# Substitutions in a minibinder against translation initiation factor IF-3

The target is bacterial translation initiation factor IF-3: MRSGIRLKVNREIRAPRVRVITHTGEQIGVLTLHEALARAEEEGLDLVEISSGSNPPVCKIINYGKFRYDQTKREKESKKAQHQVKVKEIKIKPNIDIHDLETKIRHAREFITKGNKVKVTCMFRGREMAHPEIGDKLLRKVCEDLDDIAMVESPSKLFGRMLIVILAPGGKKKKEGAKLGSEEQPAREEESA

The starting design is a 63-residue minibinder: DEEEEDRFLDFATEEYTNGEFTEEEVNRAIERYEFYREQGIDLGSPEEAFYFIIFILSQEERR

This is the structural model for those sequences.
């Protein structure tokens, strides 16, 4: 029964030989199933098949009961989180042209206007990873263009090869009418070809 | 392959975005995921892989 991920454990593993990773992450090489099971038992842990598609399969020594307990607990907590503001995602390539970027910004504006947060991501591939500043510039432009209706909830951060900024409703210009200011900056009507 | 890695990054960063995990926790999970991929290890769906890796890392830190 799948109330979450379920891996083959101990005797459920059928391969005669397996590649074993210890509970500390050390790869100790290919062992017979018997040797691998004995190693896990010696540590008071379980042998768990984490990759069945490899030849030989890869197994790791872990406390599987604890993993299943944590998994079940997390599922119960996830069911309690029903009252969440939706987060919409806008993906931007580092080499995006200006017209596509303007379209992405327009979509982000629509999402924020409806009360959603927006996750703006820039994913690097290949040699693009040597130039993350390009993504930083793009995300700054997006943040600046949406400054009137959105605030930066999470500043630009790099996760692997993905650069992320999170915007939430609550921009500066939404409050302009409530402040004492004689010089207004006119709202710019966005028109693209 | 890259599509599968992209899906993992999407899920992992969503967990950061939702406030369920810190930047450090998510980055460590991504680093370990990439390490496992280099070893030819397939951990299933992005969600399954992420929570399994989070668990693995938590157990390793105790020792």
């Amino acid at each position: 029964m799948r109330s979450g991920i379920r891996l083959k454990v101990n005797r459920e593993i059928r391969a005669p030989r397996v590649r074993v990773i210890t509970h500390t992450g050390e790869q100790i090489g290919v062992l017979t199933l018997h040797e691998a099971l004995a190693r896990a038992e010696e540590e008071g842990l379980d042998l768990v098949e984490i990759s069945s598609g490899s030849n030989p399969p890869v197994c790791k020594i872990i406390n599987y009961g604890k993993f299943r307990y944590d998994q079940t607990k997390r599922e119960k907590e996830s069911k309690k989180a029903q009252h969440q503001v939706k987060v919409k995602e806008i993906k931007i390539k580092p080499n995006i042209d200006i017209h596509d970027l303007e379209t992405k910004i327009r979509h982000a504006r629509e999402f924020i206007t409806k009360g959603n947060k927006v996750k703006v991501t820039c994913m690097f591939r290949g040699r693009e990873m040597a130039h993350p500043e390009i993504g930083d510039k793009l995300l700054r432009k997006v943040c600046e263009d949406l400054d009137d209706i959105a605030m930066v909830e999470s500043p630009s951060k790099l996760f692997g090869r993905m650069l992320i900024v999170i915007l939430a409703p609550g921009g500066k210009k939404k409050k302009e009418g409530a402040k004492l200011g004689s010089e207004e900056q006119p709202a710019r009507e966005e028109e693209s070809a | 392959d890259e599509e599968e890695e992209d899906r993992f990054l999407d899920f992992a960063t969503e967990e950061y975005t939702n406030g369920e995990f810190t930047e450090e926790e998510v980055n460590r999970a991504i680093e370990r995921y990439e390490f496992y991929r280099e070893q030819g290890i397939d951990l299933g769906s992005p969600e399954e892989a992420f929570y399994f890796i989070i668990f693995i890392l938590s157990q390793e830190e105790r020792r």

Every structure and every change in binding described here comes from computation, not from experiment.

## Variant 1: N18L

Problem: With N18L, does the binder become less sticky toward the target?

Solution: No, it is predicted to be about equally sticky. N18, in the binder's first helix, has no lasting partner, whereas leucine rests against target V87. This hydrophobic pairing appears insufficient to matter here. The starting design remains the template, the best design so far, on which the next variant is built.

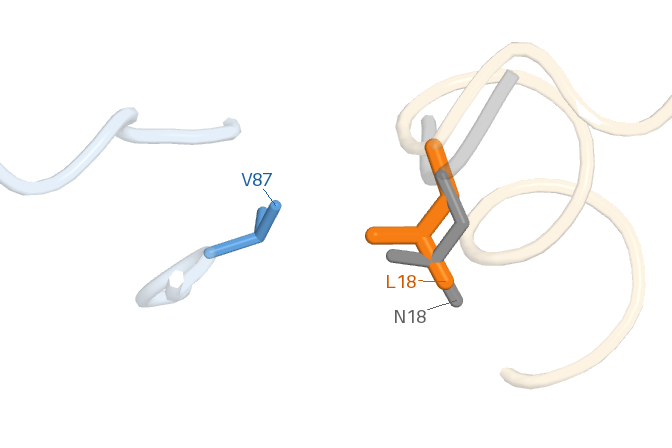
N18L beside target V87, with the old side chain in gray, the new one in orange and target residues in blue. Throughout, dashed lines are the polar contacts of just the one model drawn; the text counts only contacts that most of the models share.

## Variant 2: E20L and Q59E

Problem: What is the expected binding outcome of E20L with Q59E?

Solution: Probably improved binding. Loop residue E20 makes no stable contact, but leucine lies against E77, S78 and A81 on a target helix. In the binder's third helix, Q59 only grazes target K66, while glutamate forms a salt bridge with it. The added packing, the charge pair or both could be responsible. Both substitutions enter the template.

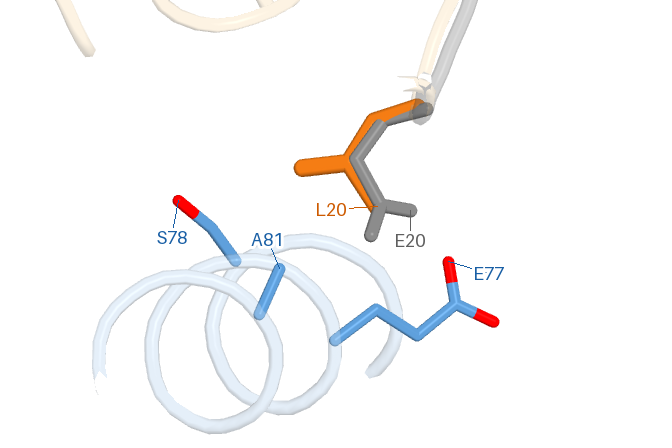
E20L with target E77, S78 and A81.

## Variant 3: E15D and I54E

Problem: Could you tell me whether E15D with I54E improves affinity?

Solution: No, predicted affinity drops. In the first helix, the shorter D15 loses the hydrogen bond that E15 makes to target S78. In the third, E54 keeps isoleucine's contact with target R74 and adds a salt bridge. Binder Y16 also loses its hydrogen bond to target S154. The losses may outweigh the new charge pair, though neither substitution can be blamed alone. The template stays.

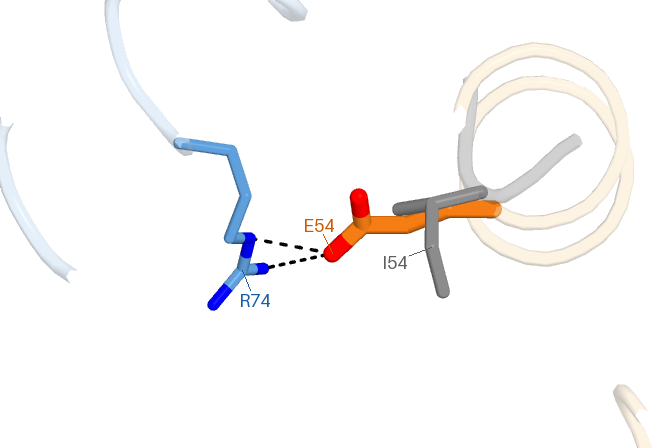
I54E beside target R74.

## Variant 4: T17V

Problem: Does T17V make the binder less sticky?

Solution: No, modelled binding is about the same. T17, in the first helix, sits against target V87 and I166. Valine, similar in shape, keeps both contacts and also touches target K119, which suggests that the threonine hydroxyl is dispensable. The template retains T17.

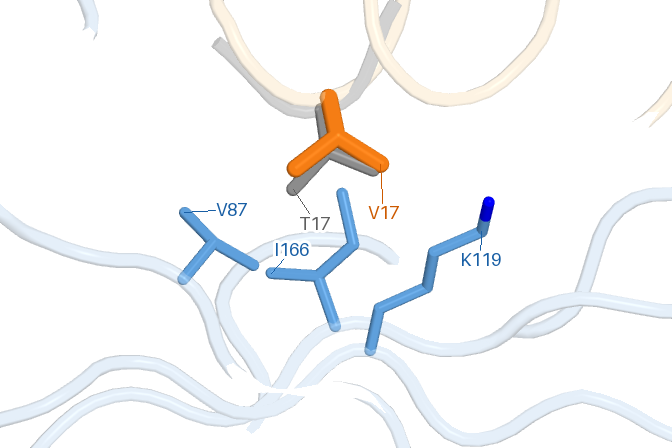
T17V among target V87, K119 and I166.

## Variant 5: E14D

Problem: What is E14D expected to do to binding?

Solution: It probably improves it. E14, in the first helix, only brushes target Q82 and K119. Aspartate forms a salt bridge with that lysine, and binder L9 gains contact with target M123. The shorter side chain seems to place its charge well enough to offset the nearness of the target's acidic E89. E14D joins the template.

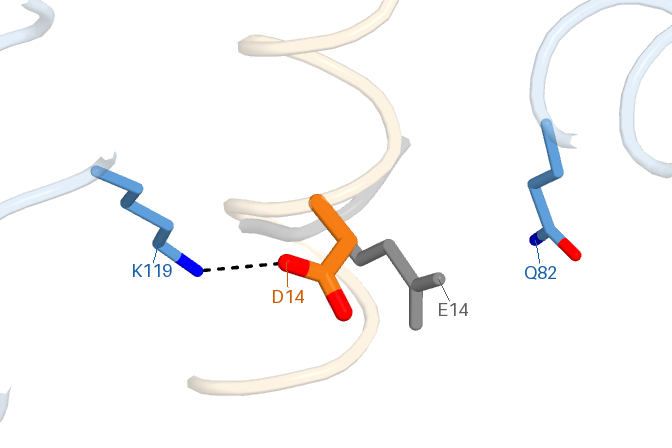
E14D with target Q82 and K119.

## Variant 6: I56V

Problem: Does I56V improve the binder's affinity for the target?

Solution: No, computed affinity is steady. At this third-helix position, isoleucine and valine both lean on target K60, so isoleucine's extra carbon apparently adds little. The template keeps I56.

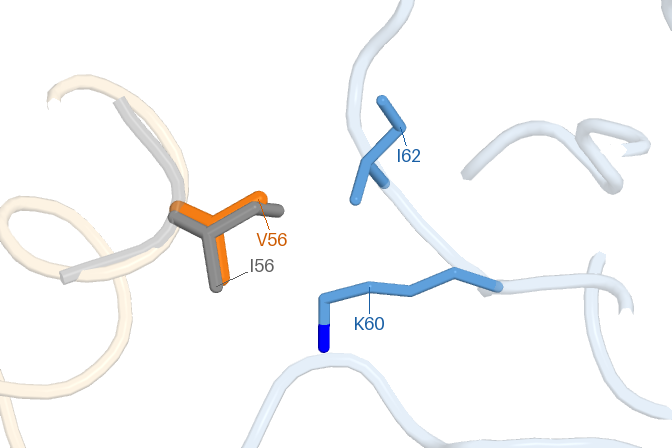
I56V near target K60 and I62.

## Variant 7: L20V and F21R

Problem: With L20V and F21R, does the binder lose stickiness?

Solution: No, it is predicted to hold about as well. In the binder's loop, V20 only skims target S78 and A81, where leucine fits closely. R21 lies against target R74 as phenylalanine does, but brings two positive charges together. Both changes look unfavorable, so the contacts do not explain the even result. Neither is kept.

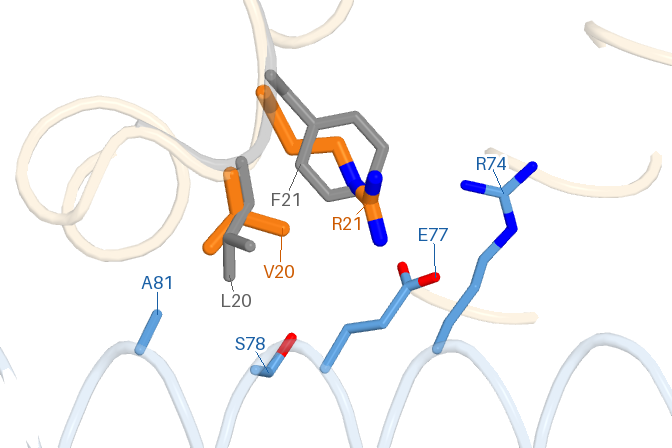
L20V and F21R with target R74, E77, S78 and A81.

## Variant 8: Y16E and V26L

Problem: What binding outcome is expected from Y16E with V26L?

Solution: Probably greatly diminished binding. Y16, in the first helix, hydrogen-bonds to target S154 and nestles among K157, F159, I164 and I166 on the target's strands. Glutamate gives all this up for glancing contacts elsewhere. In the second helix, L26 meets target F159 just as valine does. Losing an aromatic ring from a largely hydrophobic patch is the likelier cause, although the substitutions are not tested apart. The template is unchanged.

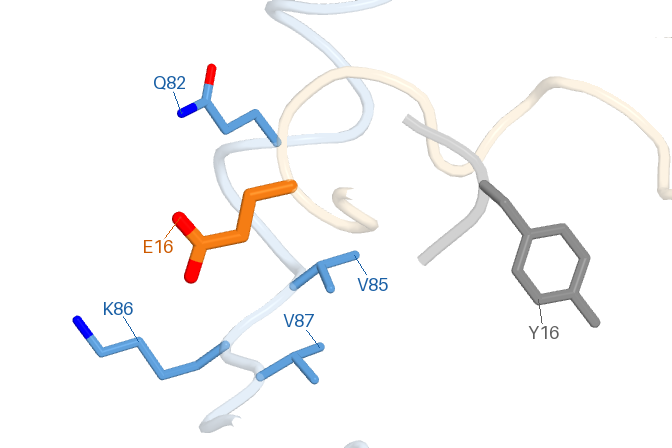
Y16E, with the old binder laid onto the new pose, near target Q82, V85, K86 and V87.

## Variant 9: E5Y and Y51E

Problem: Please tell me, does E5Y with Y51E raise affinity?

Solution: No, modelled affinity falls. In the first helix, E5Y trades a salt bridge with target R161 for simple packing. In the third, Y51 lies along target Q71, R74 and E75, while glutamate offers only a hydrogen bond to Q71. Either the lost charge pair or the lost ring surface could account for the decline. Both substitutions are set aside.

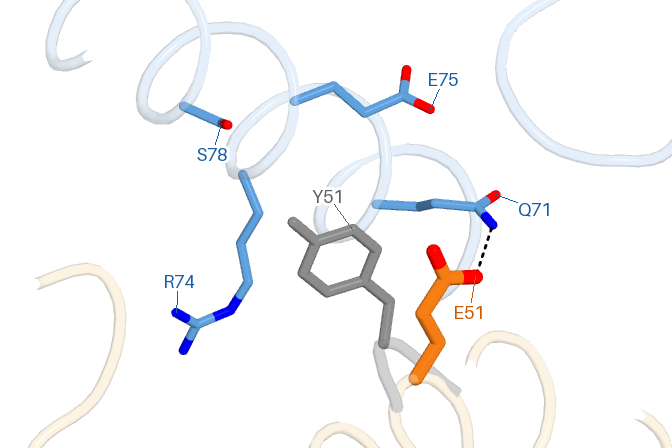
Y51E with target Q71, R74, E75 and S78.

## Variant 10: E48S and E60K

Problem: Is the binder less sticky with E48S and E60K?

Solution: No, its predicted stickiness is much the same. Both positions are in the third helix. Serine loosens the contact that E48 has with target I5, and lysine gives up the salt bridge to target K60 while scarcely reaching target T24. Neither glutamate appears essential, but with no gain the template keeps both.

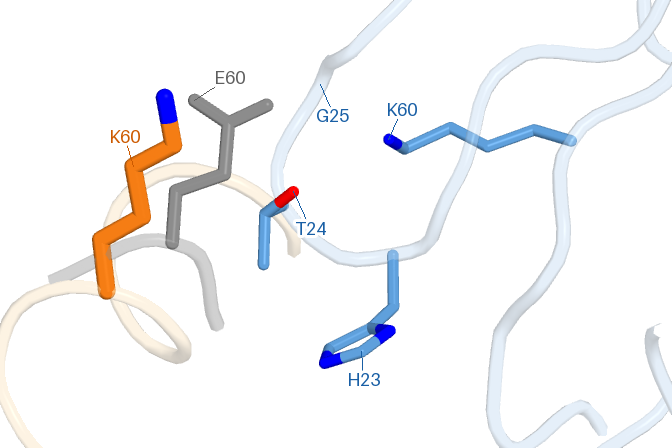
Binder substitution E60K near target H23, T24, G25 and K60.

## Variant 11: N27Q

Problem: What is the expected binding outcome of N27Q?

Solution: Probably unchanged binding. In the second helix, the longer glutamine preserves asparagine's contact with target F159 and adds a hydrogen bond to the backbone of target L158. Binder L9 meanwhile parts from target R161, perhaps cancelling the benefit. The template stays as it is.

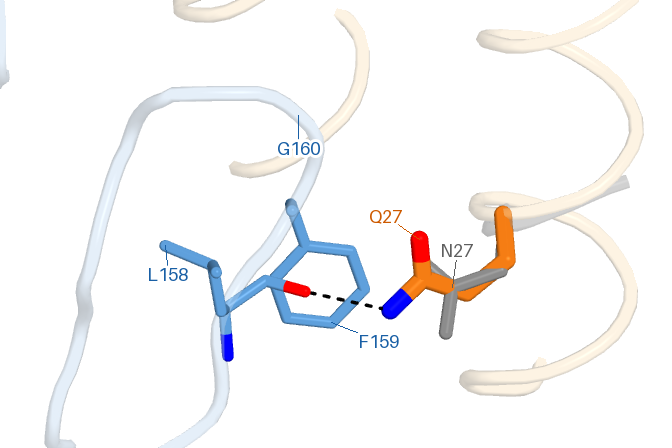
N27Q beside target L158, F159 and G160.

## Variant 12: N18L and N27Q

Problem: Could you say whether N18L together with N27Q improves affinity?

Solution: Yes, predicted affinity improves. N18 hardly reaches the target, whereas leucine settles against its A81, Q82 and V85. Binder Q27 again bonds to the backbone of target L158. N27Q alone is neutral on this template, which suggests that leucine contributes. Yet N18L is neutral on the starting design, so it may need Q27 or an earlier substitution such as nearby E20L. N18L and N27Q both enter the template.

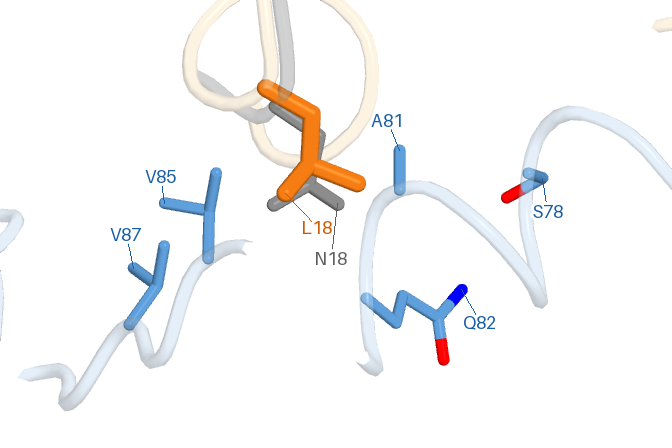
N18L among target S78, A81, Q82, V85 and V87.

## Variant 13: E48F and R63Q

Problem: With E48F and R63Q, does the binder become less sticky?

Solution: Yes, it is predicted to be far less sticky. E48 rests on target G4 and I5, while phenylalanine moves onto target L7 and F67. At the binder's tip, Q63 touches target T24, where arginine has no regular partner. In the first helix, binder D10 loses a backbone hydrogen bond with target K119, and binder T13 leaves target M162, suggesting a disturbance that spreads across the interface. Neither substitution is kept.

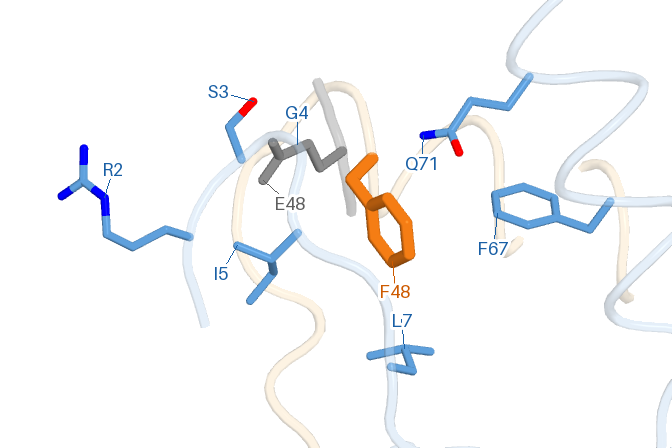
E48F with target residues including G4, I5, L7 and F67.

## Variant 14: E15Q and R63Q

Problem: How is binding expected to respond to E15Q with R63Q?

Solution: It is probably unchanged. Q15 retains the hydrogen bond to target S78 that aspartate loses, so reach may count for more than charge there. Q63 makes only faint contact with target H23 and T24, and binder E60 loses its salt bridge without evident cost. The template stands.

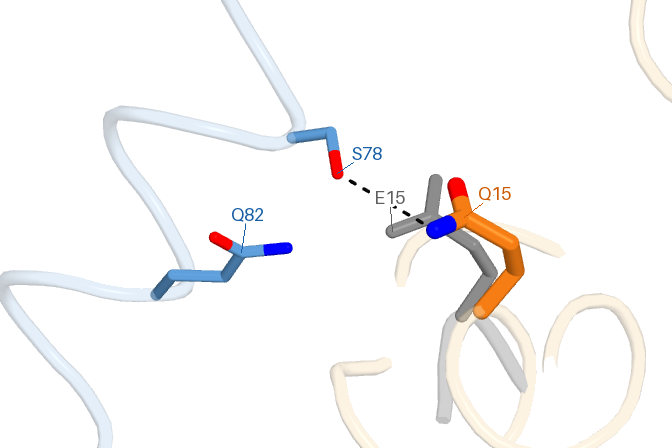
E15Q with target S78 and Q82.

## Variant 15: E48F and S58R

Problem: Does E48F with S58R improve affinity for the target?

Solution: No, computed affinity drops sharply. Position 58, in the third helix, has no settled target contact as serine or arginine. F48 again reaches target L7 and F67, and binder D10 and T13 lose the same contacts as in variant 13. Suspicion falls on the shared substitution, E48F. The template is retained.

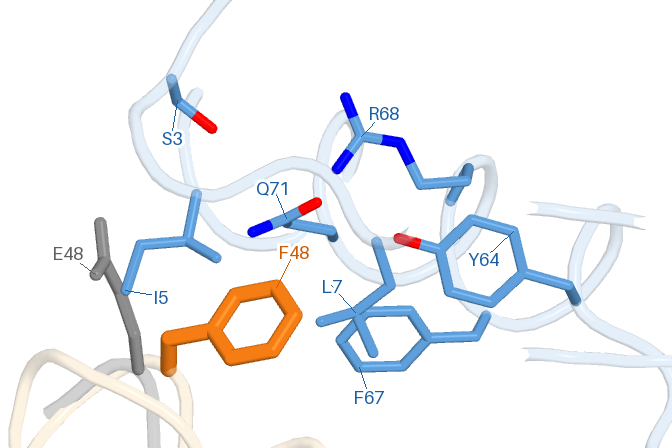
E48F with target residues including I5, L7, Y64 and F67.

## Variant 16: G40T and Y51T

Problem: Do G40T and Y51T leave the binder less sticky?

Solution: Yes, modelled binding is far weaker. Loop residue G40 lightly touches target S51 and G53, and threonine makes no lasting contact. T51 leaves the tyrosine's site along target Q71, R74 and E75 for I5 and F67, and the binder shifts on the target. Losing the ring may remove a support, while replacing flexible glycine may strain the loop; the two effects cannot be separated. Neither substitution is adopted.

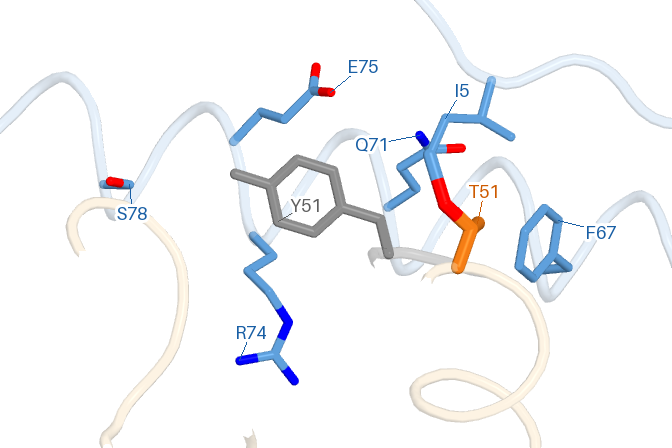
Y51T with target I5, F67, Q71, R74, E75 and S78.

## Variant 17: E48F

Problem: What is the expected binding outcome of E48F alone?

Solution: Probably greatly diminished binding. Phenylalanine keeps glutamate's contact with target I5 but exchanges target G4 for L7 and F67, and binder D10 and T13 lose contacts once more. This substitution alone is thus enough for a large predicted loss. Since serine is tolerated in variant 10, the likely cause is the bulky ring rather than the missing charge. The template keeps E48.

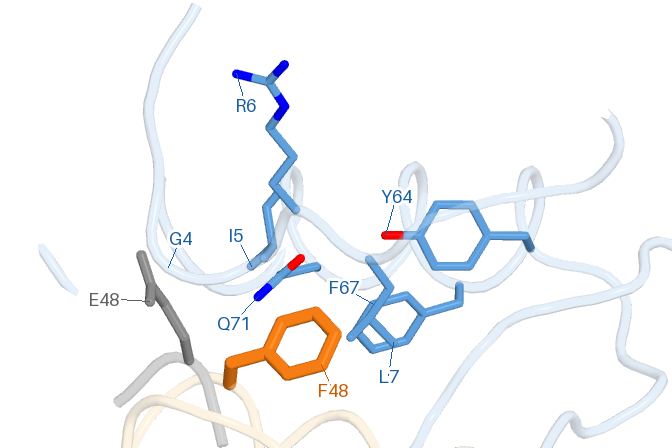
E48F with target residues including G4, I5, L7, F67 and Q71.

## The resulting design

The best design overall carries E14D, N18L, E20L, N27Q and Q59E. It is predicted to bind far better than the starting design, and its interface is modelled with confidence.

Its sequence is: DEEEEDRFLDFATDEYTLGLFTEEEVQRAIERYEFYREQGIDLGSPEEAFYFIIFILSEEERR

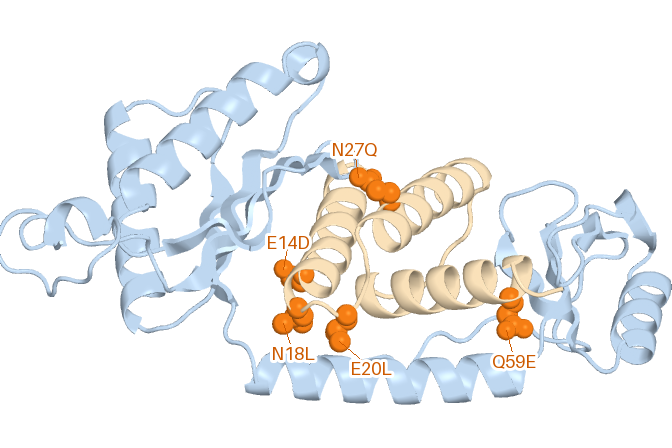
The whole final complex, with the target in pale blue, the binder in pale orange and side chains that differ from the start as orange spheres.

## What this target wants from a binder

The predictions favor a binder that covers the hydrophobic patch on the target's strands, around F159, I164 and I166. Binder Y16 appears central, offering both a ring and a hydrogen bond, with T13, T17, V26 and I30 around it. Acidic binder residues at 5, 6, 10 and 14 pair with the target's nearby arginines and lysines, and aspartate is preferred to glutamate at 14.

Along the target's helix, the favored design has aromatic side chains at binder positions 51, 52 and 55, leucines at 18 and 20, and a glutamate at 59 facing target K66. The gains come in pairs, L20 with E59 and L18 with Q27, so these are best kept together.

The predictions argue against phenylalanine at binder position 48 and, less directly, against replacing the tyrosines at 16 and 51 with smaller polar residues. A new salt bridge or hydrophobic contact is no guarantee of better predicted binding, especially when established contacts along the first helix are lost.